# Side-chain swaps in a minibinder for a PadR family regulator

The target is a PadR family transcriptional regulator.

Target sequence: MTGKSKKGQAYRYAPAFILLFLSTENMYGAALYNKMQMEIPFCHADGAVVYRTLQDLEEEGSVKSYWDTIAPGPAKKWYQITERGLERLEEYREEIEARKKNLEFFLDSLEKIPGRPFIKK

Starting minibinder: MIEWAKKFLEKTGGKDEYGLVFMVQVAYEEGYTPGMSEETQKRLLEAIKEFDKQKKLSEEDAKFLLDLLKEIIEAAEQ

In silico complex, binder last:
Amino acid sequence: MTGKSKKGQAYRYAPAFILLFLSTENMYGAALYNKMQMEIPFCHADGAVVYRTLQDLEEEGSVKSYWDTIAPGPAKKWYQITERGLERLEEYREEIEARKKNLEFFLDSLEKIPGRPFIKK
Amino acid sequence: MIEWAKKFLEKTGGKDEYGLVFMVQVAYEEGYTPGMSEETQKRLLEAIKEFDKQKKLSEEDAKFLLDLLKEIIEAAEQ
């Protein structure tokens, strides 16, 4: 990954987080969305990003979906990770691990600069 | 959740089709549509399914979903 825009950073890993949450259990759209908004510390993925990402993942075969209209209450659209999705999740794990090391190097280096004033708003 | 729908409307005016469809779907799944007729529920599900196929909203579906989302927000704020 060579360049990134301010808007592109959080959206780059939306597929990874979606696959992560779906790897623990099947979820319907609202449950997944709520989980992302509540558990990811700095979630910048809005509903449009989440829904487009879900459709992209389904088109590539990493996720599949189905409507449940039989259970009582509102119909729900459920999402399920596939075997291909688990492979993609491992690819994301490797990418994220490499990125984490780079970011830790940056923060560690920044902290070691003598006399640097800390400015936080 | 209603706060997220309000922010979506402030930001986009409902013009982001993916956001509009998903916000209405989320609100519906969470039960924020009390008193919705069975006919309106079928209309909603048809609109979502058609969007999933076409990746585009007709003007008619866009107006329907936008009006519905506004009603959901208004009802929740009572």
């Amino acid at each position: 990954m060579t360049g990134k825009s301010k808007k592109g950073q959080a959206y780059r890993y939306a597929p990874a987080f979606i696959l992560l949450f779906l790897s623990t259990e099947n979820m319907y759209g609202a449950a997944l969305y709520n989980k992302m908004q509540m558990e990811i510390p700095f979630c910048h993925a809005d509903g449009a990003v989440v829904y487009r990402t879900l459709q992209d993942l389904e088109e590539e075969g990493s996720v599949k979906s189905y409507w449940d209209t039989i259970a009582p209450g509102p119909a729900k659209k459920w999402y399920q990770i596939t075997e291909r999705g688990l492979e993609r999740l491992e690819e994301y794990r490797e990418e994220i691990e490499a990125r984490k090391k780079n970011l830790e190097f940056f923060l560690d280096s920044l902290e070691k600069i003598p006399g640097r004033p800390f400015i936080k708003k | 959740m209603i706060e997220w729908a309000k922010k979506f409307l402030e930001k986009t005016g409902g013009k982001d089709e993916y956001g509009l469809v998903f916000m209405v779907q989320v609100a519906y799944e969470e039960g924020y549509t009390p008193g919705m007729s069975e006919e309106t529920q079928k209309r909603l599900l048809e609109a979502i399914k058609e969007f999933d196929k076409q990746k585009k909203l007709s003007e008619e579906d866009a107006k329907f979903l936008l009006d519905l989302l506004k009603e959901i927000i208004e009802a929740a704020e009572q």

All structures and effects on binding described here come from computational prediction, not from laboratory measurement.

## Around the target's Trp67 and Gly29

The first candidate carries Lys49→Arg in the binder's third helix, and predicted binding holds steady. Arginine rests against the target's Trp67 just as lysine does, so either long, positive side chain seems adequate. The parent sequence, meaning the best design so far, keeps its lysine.

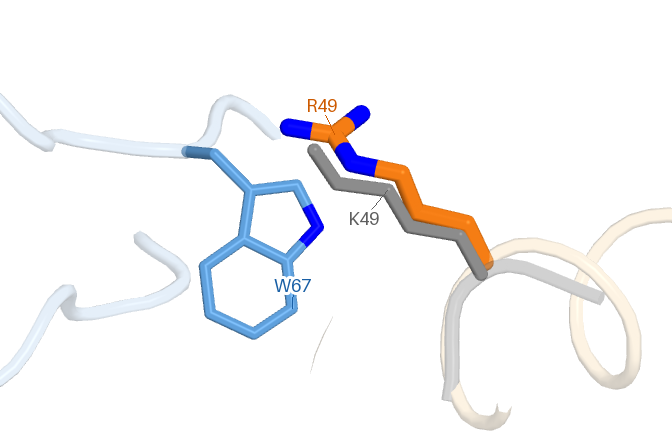
Lys49→Arg beside the target's Trp67, with the old side chain in gray, the new one in orange and the target in blue. These views use one predicted model apiece and draw its polar contacts as dashes; some don't hold up in repeat predictions, and the text doesn't count them.

Compared with the parent sequence, Glu29→Lys in the second helix is predicted to bind far worse. The glutamate lies against the target's Tyr28 and Lys76 and hydrogen-bonds to the backbone of its Gly29, Ala30 and Lys77. With lysine, the binder cannot be placed reliably, probably because a positive amine cannot accept hydrogen bonds as a carboxylate does. Glu29 stays.

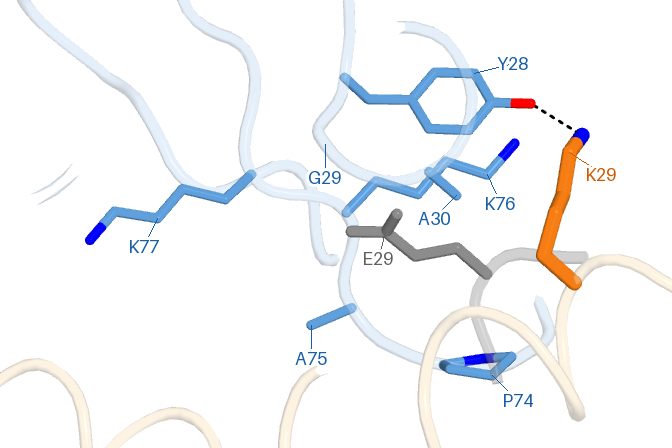
Glu29→Lys with the target's Tyr28 to Ala30 and Pro74 to Lys77.

## The helix bearing the target's Tyr51

Tyr18→His, also in the second helix, seems to hurt modelled binding and is dropped. Histidine keeps tyrosine's contacts with the target's Ala48, Tyr51 and Arg52, and adds hydrogen bonds to Arg52 and Gln55. However, the binder's Asp52 and Lys55 lose their own bonds to that glutamine. New hydrogen bonds need not be a net gain.

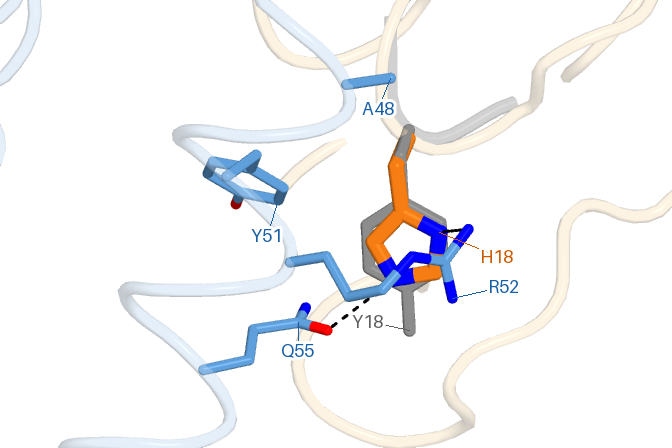
Tyr18→His with the target's Ala48, Tyr51, Arg52 and Gln55.

With Tyr18→Pro, predicted binding is diminished. Proline touches the target's Tyr51 and Arg52 but misses Ala48. The binder's Asp16 gains a salt bridge to Arg52, while its Trp4, Val21 and Met23 lose touch with the target's Asn34, Tyr51 and Tyr33, respectively. Both replacements suggest that tyrosine's larger ring covers this surface better, and it is retained.

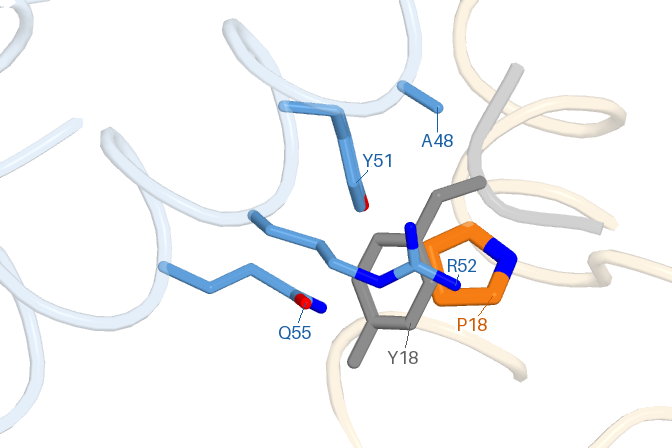
Tyr18→Pro with the target's Ala48, Tyr51, Arg52 and Gln55.

For Phe51→Thr in the third helix, computed binding goes down sharply. Phenylalanine leans on the target's Tyr51, whereas the small threonine only grazes it and Gln55. The binder's Asp52 now presses against Tyr51, but hydrogen bonds disappear between the binder's Gln25, Tyr28 and Asp52 and the target's Tyr51, Ala75 and Gln55, respectively. Phe51 stays, its ring perhaps supporting the surrounding interface.

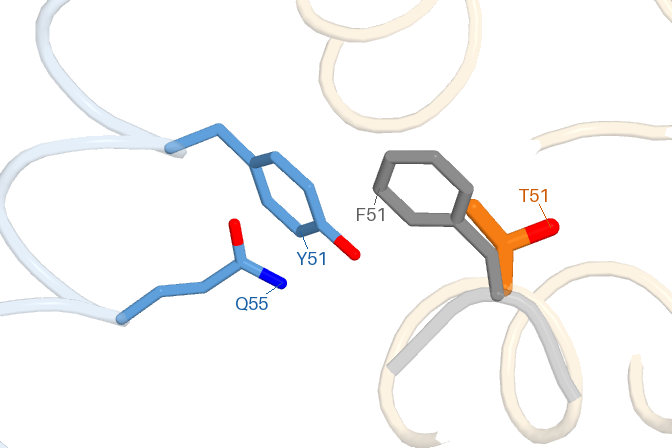
Phe51→Thr with the target's Tyr51 and Gln55.

The Phe22→Leu candidate is modelled as a severely compromised binder and is set aside. From the second helix, phenylalanine nestles among the target's Gly29, Tyr33, Gly47, Val50 and Tyr51. Glycines leave room for a ring to approach closely, and tyrosines offer aromatic surfaces. Leucine yields no dependable binding arrangement, suggesting that being hydrophobic is not enough here.

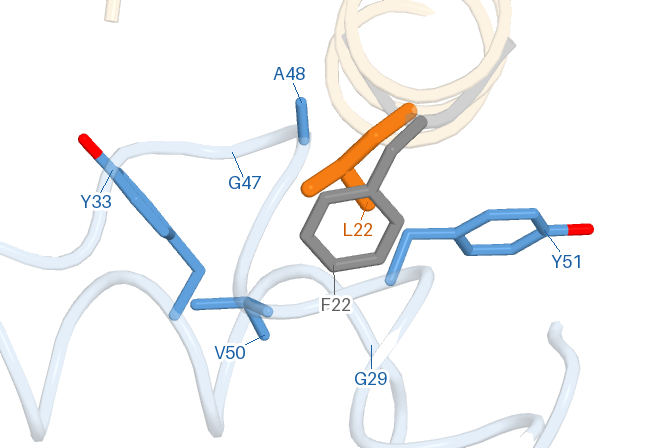
Phe22→Leu among target residues including Gly29, Tyr33, Gly47, Val50 and Tyr51.

Next comes Phe51→Met, and predicted binding deteriorates relative to the parent sequence. Methionine still contacts the target's Tyr51, which may explain why it costs less than threonine. Even so, the binder's Gln25 and Asp52 lose their respective hydrogen bonds to the target's Tyr51 and Gln55. A flexible chain seems only a partial substitute for the ring, which stays.

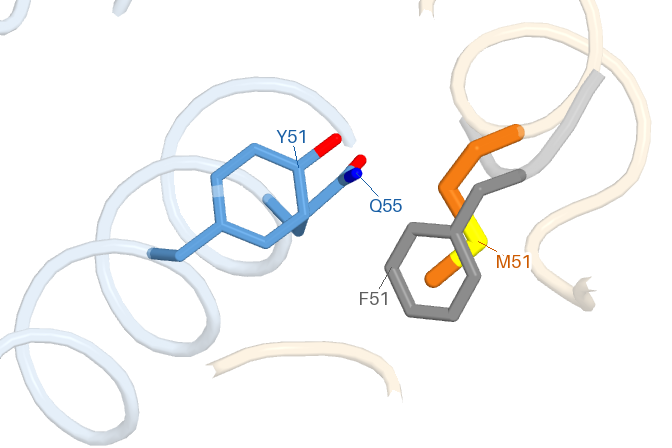
Phe51→Met with the target's Tyr51 and Gln55.

Against the parent sequence, Phe22→Tyr is expected to bind far worse. The ring keeps its neighbors and gains a hydrogen bond to the backbone of the target's Gly29. Elsewhere, the binder loses Trp4's contact with target Asn34, Gln25's bond to target Tyr51 and Lys55's salt bridge to target Glu59. The extra hydroxyl may shift the binder in a tight site, and the swap is dropped.

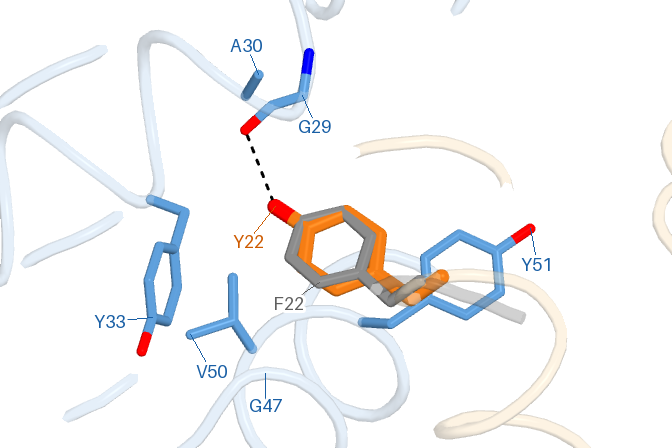
Phe22→Tyr among the target's Gly29, Ala30, Tyr33, Gly47, Val50 and Tyr51.

## The target backbone at Gly29, Ala30 and Lys77

Glu29→Gln seems to hurt binding in the prediction and is not kept. Glutamine sits against the target's Tyr28, Ala30 and Lys76 but lacks glutamate's backbone hydrogen bonds, and the binder's Trp4, Phe22 and Met23 lose some packing. Since the side chains are similar in size, the negative charge probably matters.

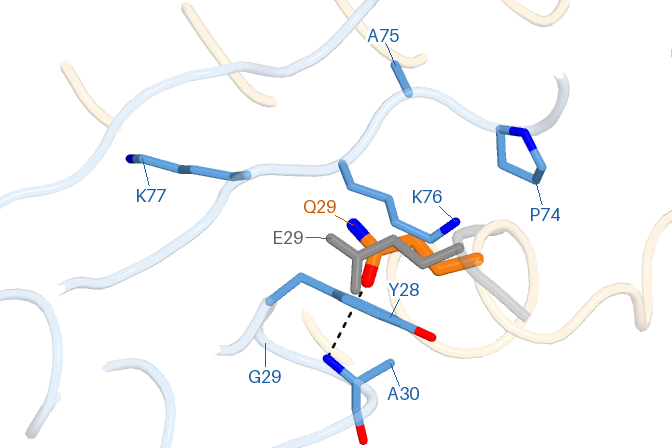
Glu29→Gln with the target's Tyr28 to Ala30 and Pro74 to Lys77.

With Glu29→Asp in place, modelled binding appears greatly diminished. Aspartate preserves the charge, yet the binder's position on the target becomes uncertain. Being one carbon shorter, it may not reach the backbone that glutamate bonds to. The position seems to need both charge and length, so Glu29 remains.

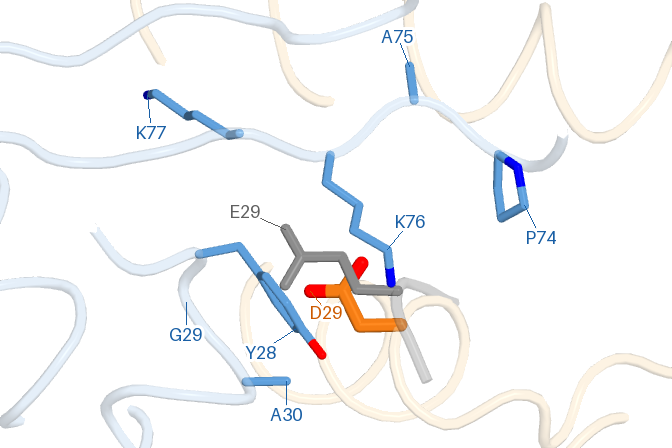
Glu29→Asp with the target's Tyr28 to Ala30 and Pro74 to Lys77.

## Along the target's Tyr51, Gln55 and Glu59

For Phe51→Trp, predicted binding falls steeply. Tryptophan still meets the target's Tyr51, and the binder's Asp52 gains a hydrogen bond to target Trp67, but the bonds lost with threonine vanish again. The bigger ring may crowd its neighbors. Phenylalanine stays, having outperformed smaller, more flexible and bulkier alternatives.

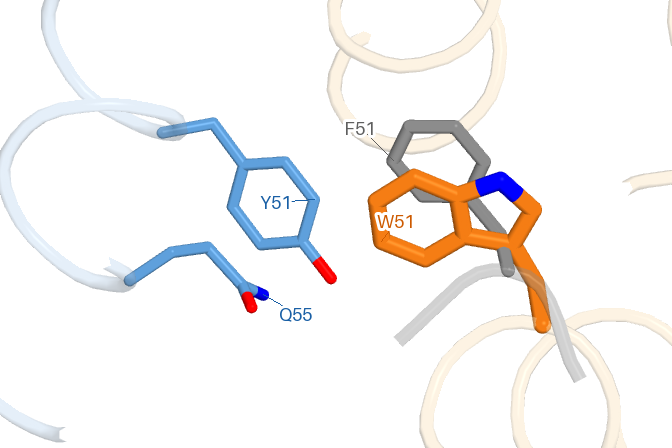
Phe51→Trp with the target's Tyr51 and Gln55.

The Lys55→Gly candidate, altered in a binder loop, is predicted to be a weaker binder. Lysine lies along the target's Gln55, hydrogen-bonds to it and forms a salt bridge with the target's Glu59. Glycine makes no lasting contact, which plausibly explains the decline, and the lysine is kept.

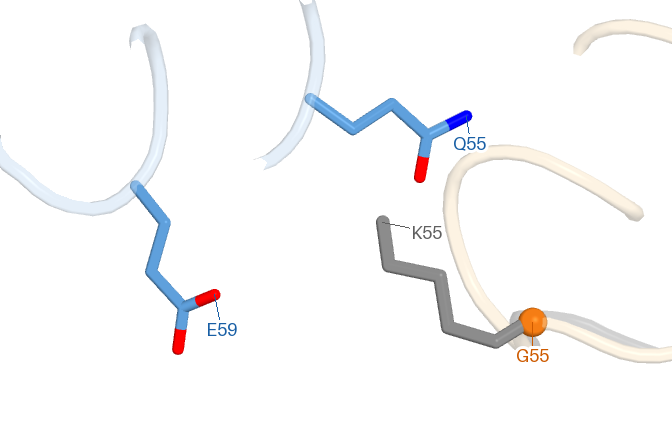
Lys55→Gly with the target's Gln55 and Glu59.

## The target's strands and the binder helices facing them

With Gln25→Lys in the second helix, computed binding deteriorates greatly. Glutamine's hydrogen bond to the target's Tyr51 gives way to glancing contacts with Tyr51, Lys77 and Tyr79. The binder's Phe22 and Met23 also lose some packing, and its Tyr28 lets go of the backbone of target Ala75. A positive charge near the target's Lys77 is probably unwelcome, and the swap is discarded.

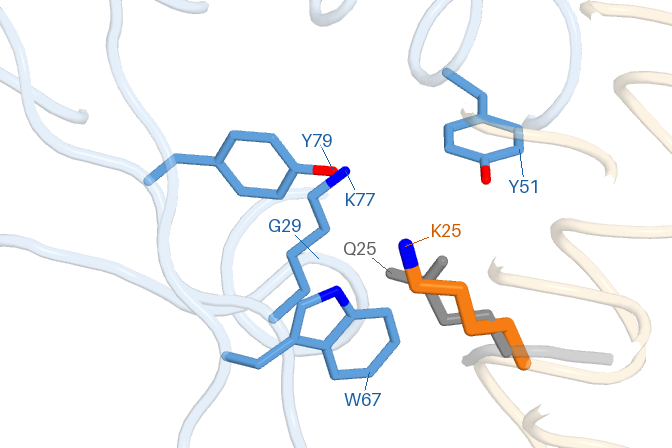
Gln25→Lys with the target's Gly29, Tyr51, Trp67, Lys77 and Tyr79.

Relative to the parent sequence, Leu45→Ser in the third helix is predicted to bind much worse. Leucine covers the target's Trp67 and Ala75, while serine touches Pro74 instead. The binder's Tyr28, Glu29 and Glu30 pick up contacts, but its Gln25 and Tyr28 lose hydrogen bonds and its Trp4 leaves target Asn34. Losing hydrophobic cover on Trp67 is a likely cause, and Leu45 stays.

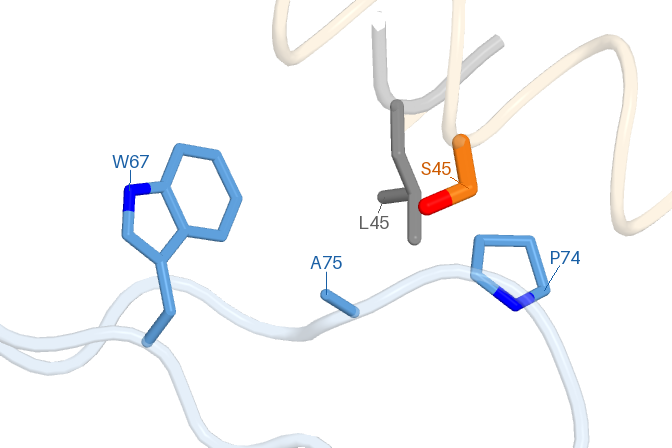
Leu45→Ser with the target's Trp67, Pro74 and Ala75.

Gln25→Met seems to help predicted binding. Methionine gives up the hydrogen bond to the target's Tyr51 and instead fits against Tyr51, Trp67 and Lys77. Aromatic rings and a lysine's hydrocarbon stem apparently suit a flexible, nonpolar side chain better than a polar or positive one. This candidate becomes the parent sequence.

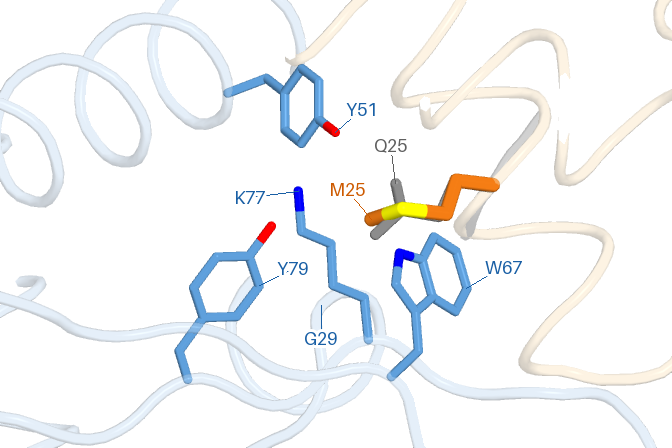
Gln25→Met with the target's Gly29, Tyr51, Trp67, Lys77 and Tyr79.

When Leu45→Val is added to this new parent, modelled binding appears unaffected. Valine loses leucine's contact with the target's Ala75 but still reaches Trp67. Alongside the serine result, this suggests that the tryptophan is the more important partner. The parent sequence keeps leucine.

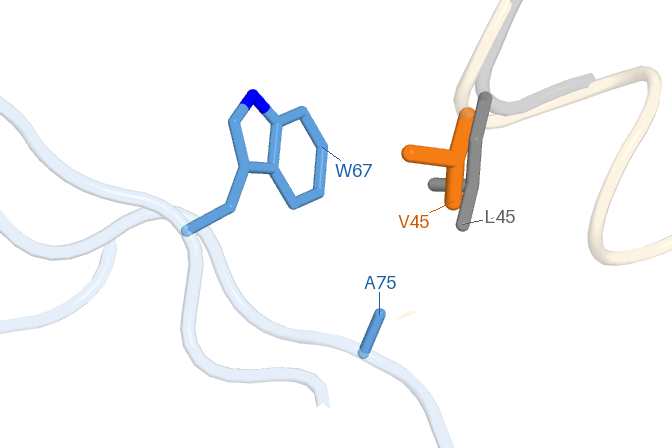
Leu45→Val with the target's Trp67 and Ala75.

For Lys49→Gln, predicted binding stays put. Glutamine only brushes the target's Trp67, where lysine rests against it, so this particular contact seems to contribute little. The swap is not carried forward.

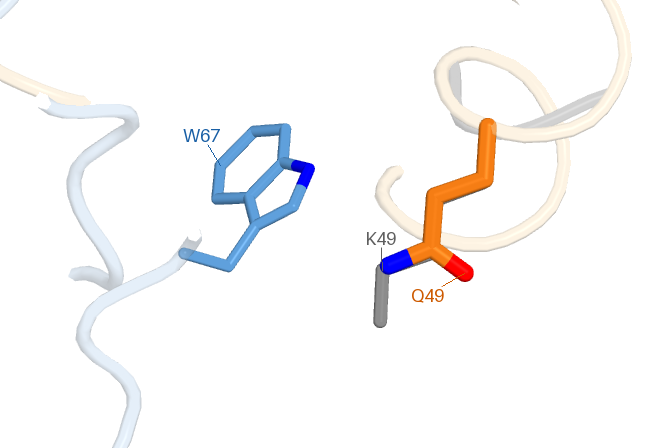
Lys49→Gln beside the target's Trp67.

The Ala27→Leu candidate, changed in the second helix, is modelled as an improved binder and becomes the parent sequence. Neither side chain makes sustained contact with the target. Meanwhile, the binder's Met23 loses touch with target Tyr33, and its Lys55 loses the hydrogen bond to target Gln55. The contacts do not explain the gain, though leucine might stabilize the binder's own fold.

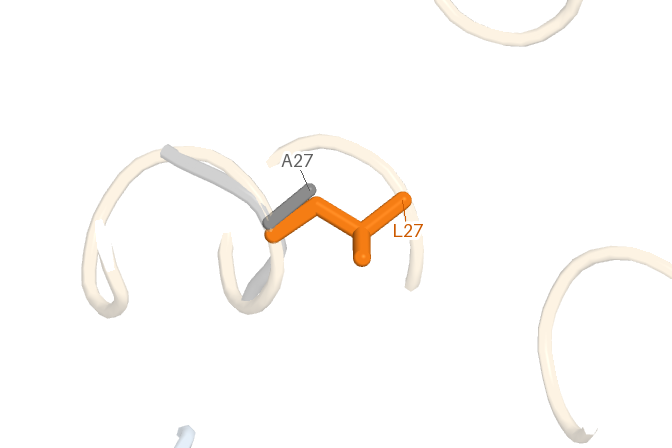
Ala27→Leu, with no target residue close enough to be drawn.

## The whole interface

The best design overall carries Gln25→Met/Ala27→Leu. It is predicted to bind far better than the starting minibinder, and its interface is modelled with confidence.

Final sequence: MIEWAKKFLEKTGGKDEYGLVFMVMVLYEEGYTPGMSEETQKRLLEAIKEFDKQKKLSEEDAKFLLDLLKEIIEAAEQ

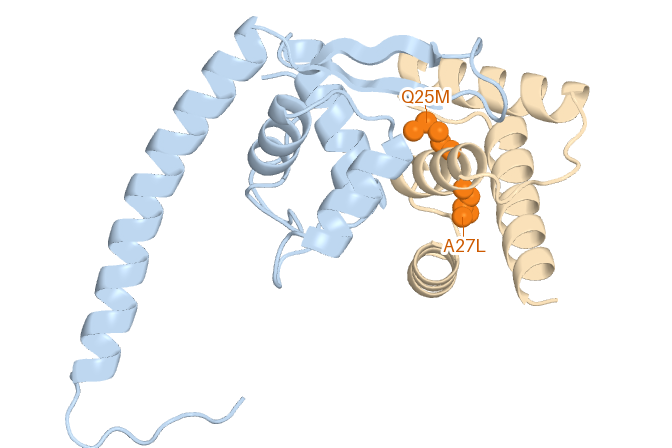
The final complex, with the target in pale blue, the binder in pale orange and the changed side chains, Met25 and Leu27, as orange spheres.

The predictions favor a binder that surrounds the target's Tyr51 with closely fitted aromatic and nonpolar side chains: tyrosine at binder position 18, phenylalanine at 22 and 51, and methionine at 25. They also favor glutamate at 29 to grip the target's backbone, leucine or valine at 45 to cover the target's Trp67, and lysine at 55 to pair with its Glu59. Leucine at binder position 27 helps without steady target contact, while position 49 accepts lysine, arginine or glutamine.

The same predictions argue against shortening, neutralizing or reversing the charge of the binder's Glu29, resizing either phenylalanine, or shrinking Tyr18 or Lys55. Lysine at 25 and serine at 45 are also strongly disfavored. On this target, an added hydrogen bond does not appear to be worth disturbing a side chain that already fits.